# Mutating a nanobody against an Actinomycetes acyl carrier protein

The target, an acyl carrier protein from Actinomycetes: MTDATTGTDTVTQTITDFIRQRCLDGDPKGELKPDTPLLAWGVLNSLNTVLLLNHIHDELGVTVPPSRINARDLKNVRAIASAVRAVAAETGS

The starting binder, a nanobody: EVQLVESGGGVVQPGGSLRLSCAASGSISNIFLMAWYRQAPGKQRELVALIFDDGVTLSADSVKGRFTISRVNAKDTVYLQMNSLRPEDTALYYCYMDEVSPDTDDDYWGQGTLVTVSS

A model of the two together, with the target as the first chain:
């Protein structure tokens, strides 16, 4: 109960951690936010996108279909988290 | 307003080949990817292949080894080379391009070009 004040939603946290470490070298300037424009900054590319989706599968058990690989769904952490939640809802729970 | 114009569809016998082309009528400033989708009668639209701005491609398993997506970097143009066509490839094929900009994240769809594979 008391840890609820530190609770960031697990989906968002998983995505944020991957991008911070693998795409931004730890984000030493603290610039990564949920609405940071990942595509406009060039943070996500073909390789990082595939690696991100594999990371989501490994950590959250969610398999994001290739049809979600588009600018709208990948533009920032908030959009990616929304897409992952939508896919998770389709797989039941 | 930018419009995508497909061409190259038609009627072809099983085992035949077609090459689809798609060009934007205007300038799209920052494309993340281009793709081809298809929709057969009574089925949902499905991804056929996509190509990233760096040239990396992904294809659906159903067309792997038979269809090749490509693009011309100097133009907003994408192609789909379809070889060894089968009756189940019959569908309306749609071109897709998306745009990344600070203000908007627009996507663009063509009107579709019909491919019919029949003997």
């Amino acid at each position: 109960m008391t840890d609820a004040t530190t609770g960031t939603d697990t989906v968002t946290q998983t995505i944020t951690d991957f991008i911070r470490q693998r795409c931004l070298d730890g984000d030493p300037k603290g610039e990564l936010k949920p609405d940071t424009p990942l595509l406009a900054w060039g943070v996500l590319n073909s390789l990082n996108t595939v690696l991100l989706l594999n990371h989501i599968h490994d950590e959250l058990g969610v398999t994001v279909p290739p049809s979600r690989i588009n600018a709208r769904d990948l533009k920032n952490v908030r959009a990616i988290a929304s897409a992952v939640r939508a896919v998770a809802a389709e797989t039941g729970s | 307003e930018v419009q995508l114009v497909e061409s190259g569809g038609g009627v072809v016998q099983p085992g035949g080949s077609l090459r689809l082309s798609c060009a934007a009528s205007g300038s799209i400033s920052n494309i993340f990817l281009m793709a081809w989708y298809r929709q057969a009668p009574g089925k949902q639209r499905e991804l056929v292949a996509l190509i990233f701005d760096d040239g990396v491609t992904l294809s659906a398993d159903s067309v792997k080894g038979r269809f090749t997506i490509s693009r011309v970097n100097a133009k907003d143009t994408v192609y789909l080379q379809m070889n060894s066509l089968r009756p189940e490839d019959t569908a309306l094929y749609y071109c897709y391009m998306d745009e990344v900009s600070p203000d908007t994240d627009d996507d663009y769809w063509g009107q579709g070009t019909l491919v019919t594979v029949s003997s």

The site spans helices and loops of the target, mixing hydrophobic L39, P66, I69 and L74 with polar S46 and N70 and positively charged R72 and K75. The nanobody meets it with all three binding loops, CDR1 to CDR3, and part of its framework. Numbering is sequential along each chain, and every mutation is in the binder. All structures, and all judgments of whether binding improves, declines or holds, are computed rather than measured.

## L33A, L50A and F52Y

What happens when two leucines shrink to alanine and F52 gains a hydroxyl? The design scores far below the start and has no reliable docked structure. Binder L33 in CDR1 and L50 and F52 in CDR2 all originally surround target I69, with F52 also reaching target S46. The alanines plausibly open up this hydrophobic enclosure, though the tyrosine may share the blame.

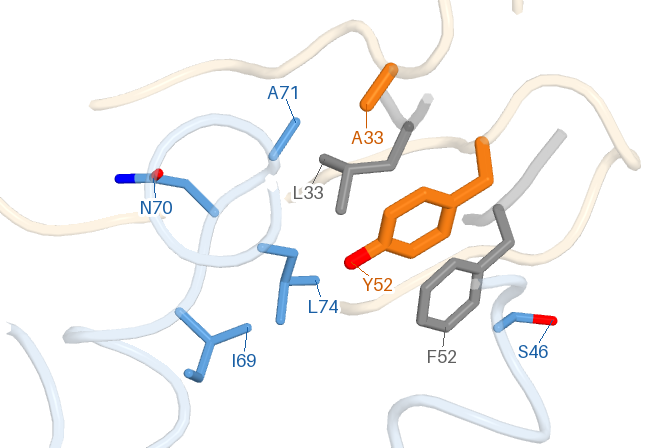
F52Y and L33A near target S46, I69, N70, A71 and L74, with old side chains gray, new ones orange and target residues blue. Here and below, any dashes link polar atoms that lie close in one sampled model; some don't hold up in repeat predictions, and the text doesn't count them.

## L50W, D98M and D107T

How does a tryptophan at 50 fare alongside the loss of two CDR3 aspartates? Predicted binding is much weaker, and the binder's placement is uncertain. At the start, binder D98 hydrogen-bonds to the backbone of target A71, and D107 forms a salt bridge with target R72. Threonine cannot supply that charge, and tryptophan may crowd target I69.

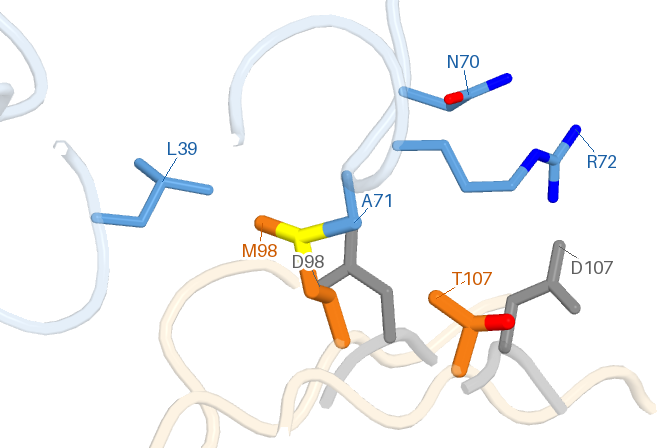
D98M and D107T beside target L39, N70, A71 and R72.

## V56I and L58V

Does it matter if one CDR2 side chain gains a carbon and another loses one? The design scores about level with the start, which remains the running best. Isoleucine at 56 rests against target S46 as valine does. Position 58 trades a glancing touch of target I69 for packing against target P66, with no evident net benefit.

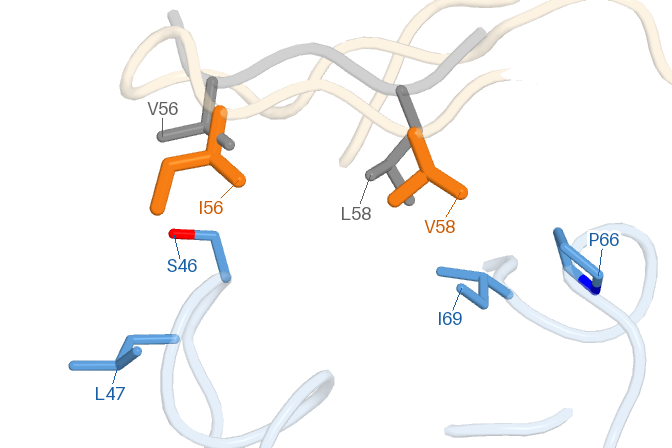
V56I and L58V with target S46, L47, P66 and I69.

## V56L and D98S

What about leucine at 56, paired with serine at 98? The pair is computed to be favorable and is carried forward in the new running best. Leucine keeps the contact with target S46. Serine preserves the hydrogen bond to the backbone of target A71, while its packing shifts to target N70. A small neutral group may be easier to bury than a carboxylate, but neither mutation is tested alone.

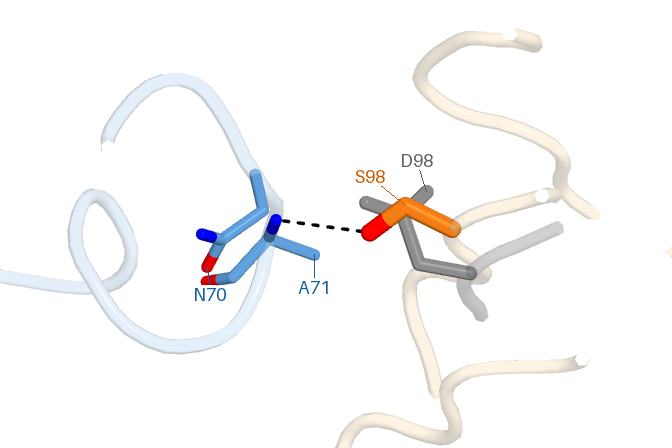
D98S next to target N70 and A71.

## S29F, D105G and D107E

What follows from phenylalanine in CDR1, glycine at 105 and a longer acid at 107? Together they are expected to hurt. Position 29 has no lasting target contact in either form, and glutamate retains the salt bridge to target R72. Glycine gives up light contacts with target R72 and K75, and binder F32 loses its packing against target A71. That indirect loss hints at a shift in how the loops sit.

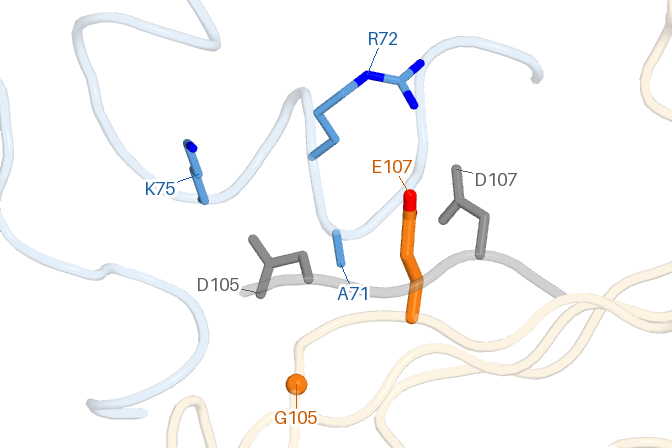
D107E and D105G with target A71, R72 and K75.

## F32L, Y96S and D107I

How does replacing two aromatic rings and an acid affect the design? It scores far below the running best, with no dependable model of the complex. Beforehand, binder F32 in CDR1 nestles among target L39, N70, A71 and L74, and Y96 in CDR3 lies against target N70. Smaller side chains probably cover this patch less well, and isoleucine cannot form the salt bridge to target R72.

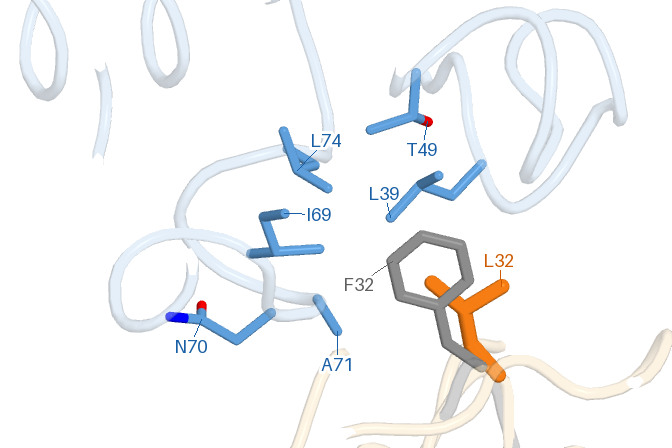
F32L among target L39, T49, I69, N70, A71 and L74.

## L56N and D107K

What if position 56 turns polar and the charge at 107 is reversed? The combination is computed to be strongly unfavorable and yields no trustworthy bound arrangement. Asparagine replaces a leucine that leans on target S46, while lysine puts a positive charge where an acid pairs with target R72. Repulsion is a reasonable explanation, though the two effects cannot be separated.

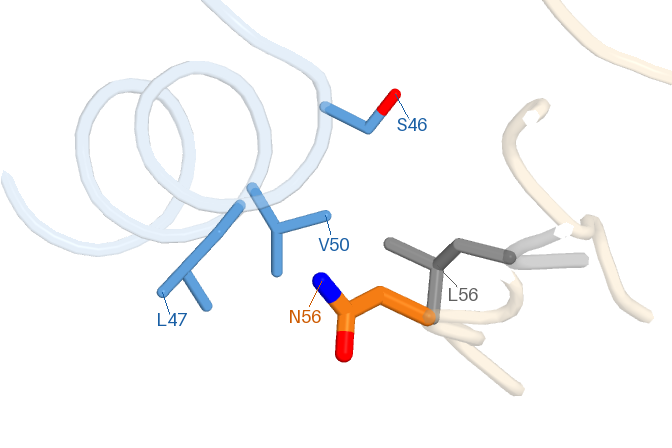
L56N near target S46, L47 and V50.

## L50S, L58S and D107Y

How do two CDR2 serines and a tyrosine at 107 compare with the running best? Predicted binding is far weaker, and the new contacts cannot be read reliably. In the running best, binder L50 covers target I69 and binder L58 meets target V50. Serine is short and polar, so it probably suits neither hydrophobic partner, and tyrosine offers target R72 no negative charge.

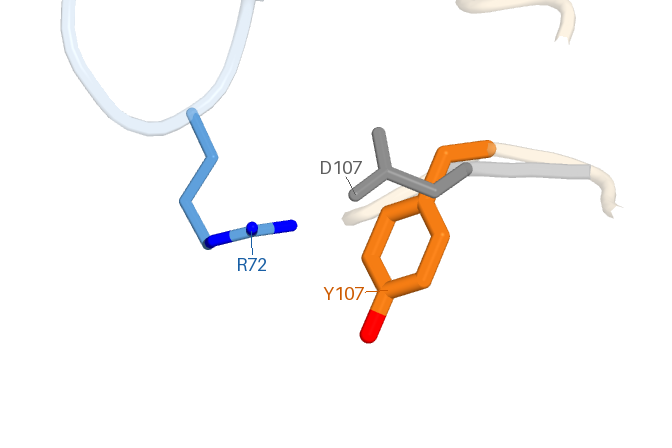
D107Y beside target R72, with the variant laid onto the earlier design's pose.

## L50I, F52L and L56V

What comes of three CDR2 mutations that all stay hydrophobic? They are expected to hurt badly, leaving the docking unresolved. Valine merely restores the starting residue next to target S46, so suspicion falls more on the two positions that grip target I69. Isoleucine branches earlier than leucine, and leucine lacks phenylalanine's flat ring, which suggests that shape matters here as well as hydrophobicity.

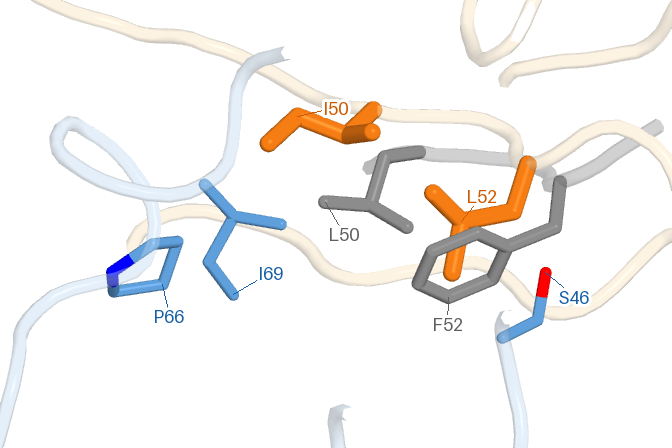
F52L and L50I with target S46, P66 and I69.

## F32Y, L50F and L56Y

How does the interface respond to larger, aromatic side chains at three contact positions? The design scores below the running best. Binder Y32 keeps the phenylalanine's partners and adds a hydrogen bond to target T49, while F50 still meets target I69 and Y56 still meets target S46. These contacts do not explain the decline, but they show that an added hydrogen bond need not mean a better design.

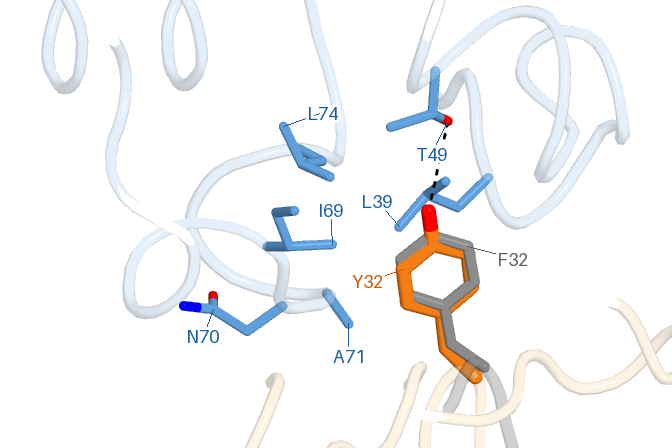
F32Y among target L39, T49, I69, N70, A71 and L74.

## I31L, E99V and T104D

What happens when CDR1 takes a leucine and CDR3 loses one acid but gains another? Predicted binding is stronger, and all three mutations join the running best. Positions 31 and 104 make no persistent target contact before or after, and position 99 only grazes target A71 either way. The contacts leave the gain unexplained, although loop shape or charge placement could be involved.

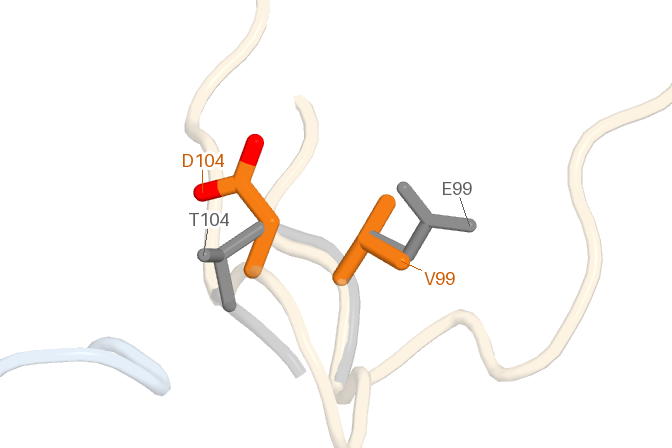
E99V and T104D, with no target residue close enough to be drawn.

## F32W, D54L and D107S

What is the effect of a bigger ring at 32 and two fewer aspartates? It is computed to be highly unfavorable, and no convincing complex emerges. Leucine cannot make the hydrogen bond from binder D54 in CDR2 to target S46, and serine lacks the charge that pairs with target R72. Tryptophan may also be too bulky for the spot by target L39 and L74.

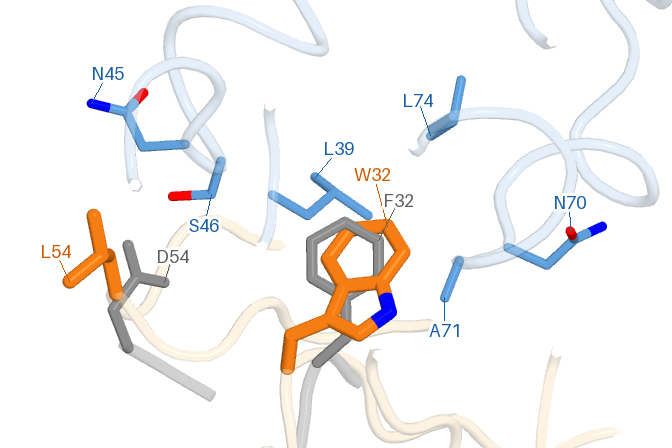
F32W and D54L with target L39, N45, S46, N70, A71 and L74.

## F32L, Y96N and V99W

What if the rings at 32 and 96 go and a new one appears at 99? The design scores far below the running best, without a well-defined binding mode. Both original rings press against target N70, whereas binder V99 only brushes target A71. A tryptophan at that margin apparently cannot make up for them, and it may do harm of its own.

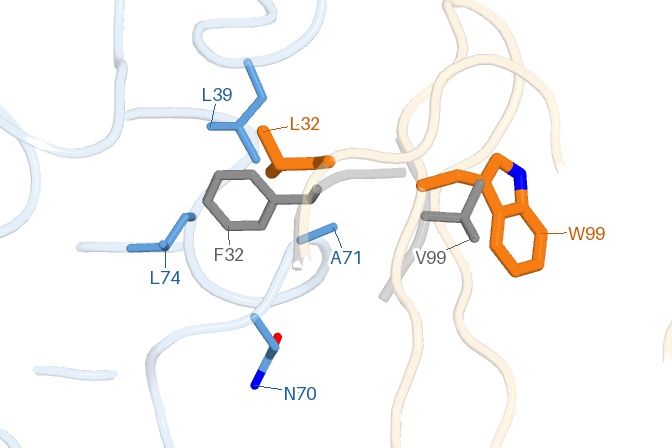
F32L and V99W near target L39, N70, A71 and L74.

## F32L and Y96K

How does leucine at 32 do with only a lysine at 96 for company? Predicted binding is again much weaker. This time the contacts can be read: leucine holds on to target L39, N70 and A71 but no longer reaches L74, and lysine just skims target I69 and N70. Binder S98 also loses its packing against target N70 and its hydrogen bond to target A71. One or both rings therefore seem to support neighboring contacts.

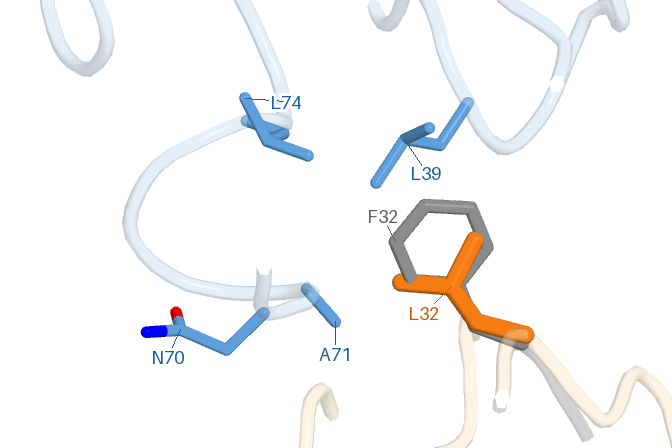
F32L with target L39, N70, A71 and L74.

## L50V, S98R and D105N

What results from shortening 50, lengthening 98 and neutralizing 105? These mutations are expected to hurt greatly, and the binder cannot be placed with confidence. Valine may fall short of target I69, and arginine probably struggles to fit where serine approaches the backbone of target A71. Binder D105 has only faint contacts to lose, with target A71, R72 and K75.

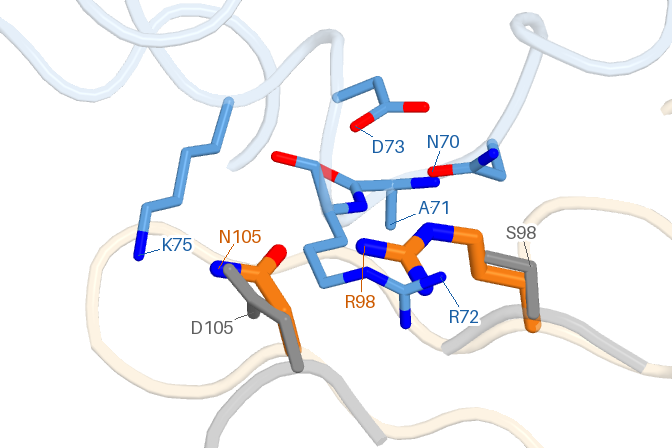
S98R and D105N near target N70, A71, R72, D73 and K75, with the variant laid onto the earlier design's pose.

## L50V, L58Y and V99H

How does valine at 50 fare with tyrosine at 58 and histidine at 99? This design also scores far below the running best and lacks a credible docked structure. It alters the leucines that cover target I69 and target V50, and adds a polar ring near target A71. Every design that replaces binder L50 has lost ground, which suggests a close fit there, although other mutations always come along.

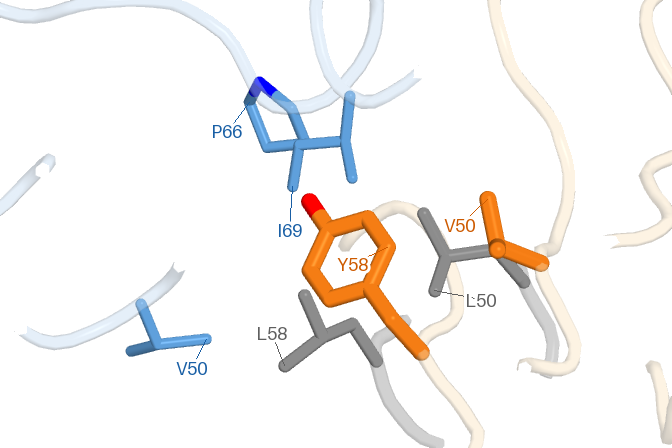
L58Y and L50V with target V50, P66 and I69.

## L58I, S101V and D105G

What do isoleucine at 58, valine at 101 and glycine at 105 do together? They are expected to help, and the design becomes the running best. Position 58 moves from target V50 to target P66, binder V101 lightly touches target A40, and the glycine's backbone hydrogen-bonds to target R72. Glycine's flexibility may permit that bond in this setting. However, D105G also appears in an earlier unfavorable design, and valine at 58 reaches target P66 in a neutral one, so credit belongs to the set.

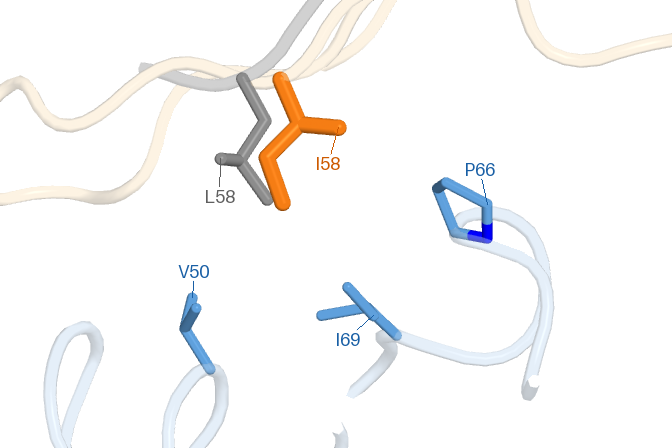
L58I beside target V50, P66 and I69.

## The final design and what this target wants

The best design overall: EVQLVESGGGVVQPGGSLRLSCAASGSISNLFLMAWYRQAPGKQRELVALIFDDGLTISADSVKGRFTISRVNAKDTVYLQMNSLRPEDTALYYCYMSVVVPDDGDDYWGQGTLVTVSS

It carries I31L, V56L, L58I, D98S, E99V, S101V, T104D and D105G, and scores far above the start. In its confidently modelled interface, binder D104 now forms a salt bridge with target K75. Framework residues Y37 and L47 of the binder lie against target S67, with L47 also meeting target P66.

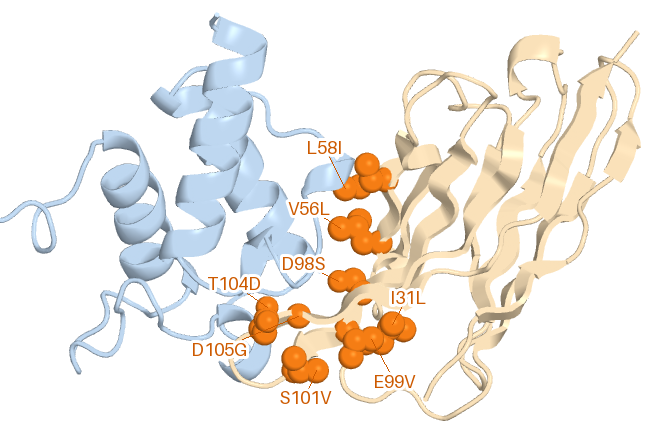
The final complex, with the target pale blue, the binder pale orange and side chains that differ from the start as orange spheres.

Because the mutations come in groups, preferences at single positions are inferences. The predictions favor a closely fitted hydrophobic center on the binder: phenylalanine at 32 against target L39 and L74, tyrosine at 96 nearby, and leucines at 33 and 50 with phenylalanine at 52 around target I69. Positions 56 and 58 accept some variation among branched aliphatic side chains.

Around that center, the predictions favor aspartate at 54 for target S46, a small hydrogen-bonding residue at 98 for the backbone of target A71, valine at 100 for target L39 and A40, and aspartates at 104 and 107 facing target K75 and R72. They disfavor designs that shrink, enlarge or reshape the central side chains, put a long residue at 98, or remove the negative charge at 107.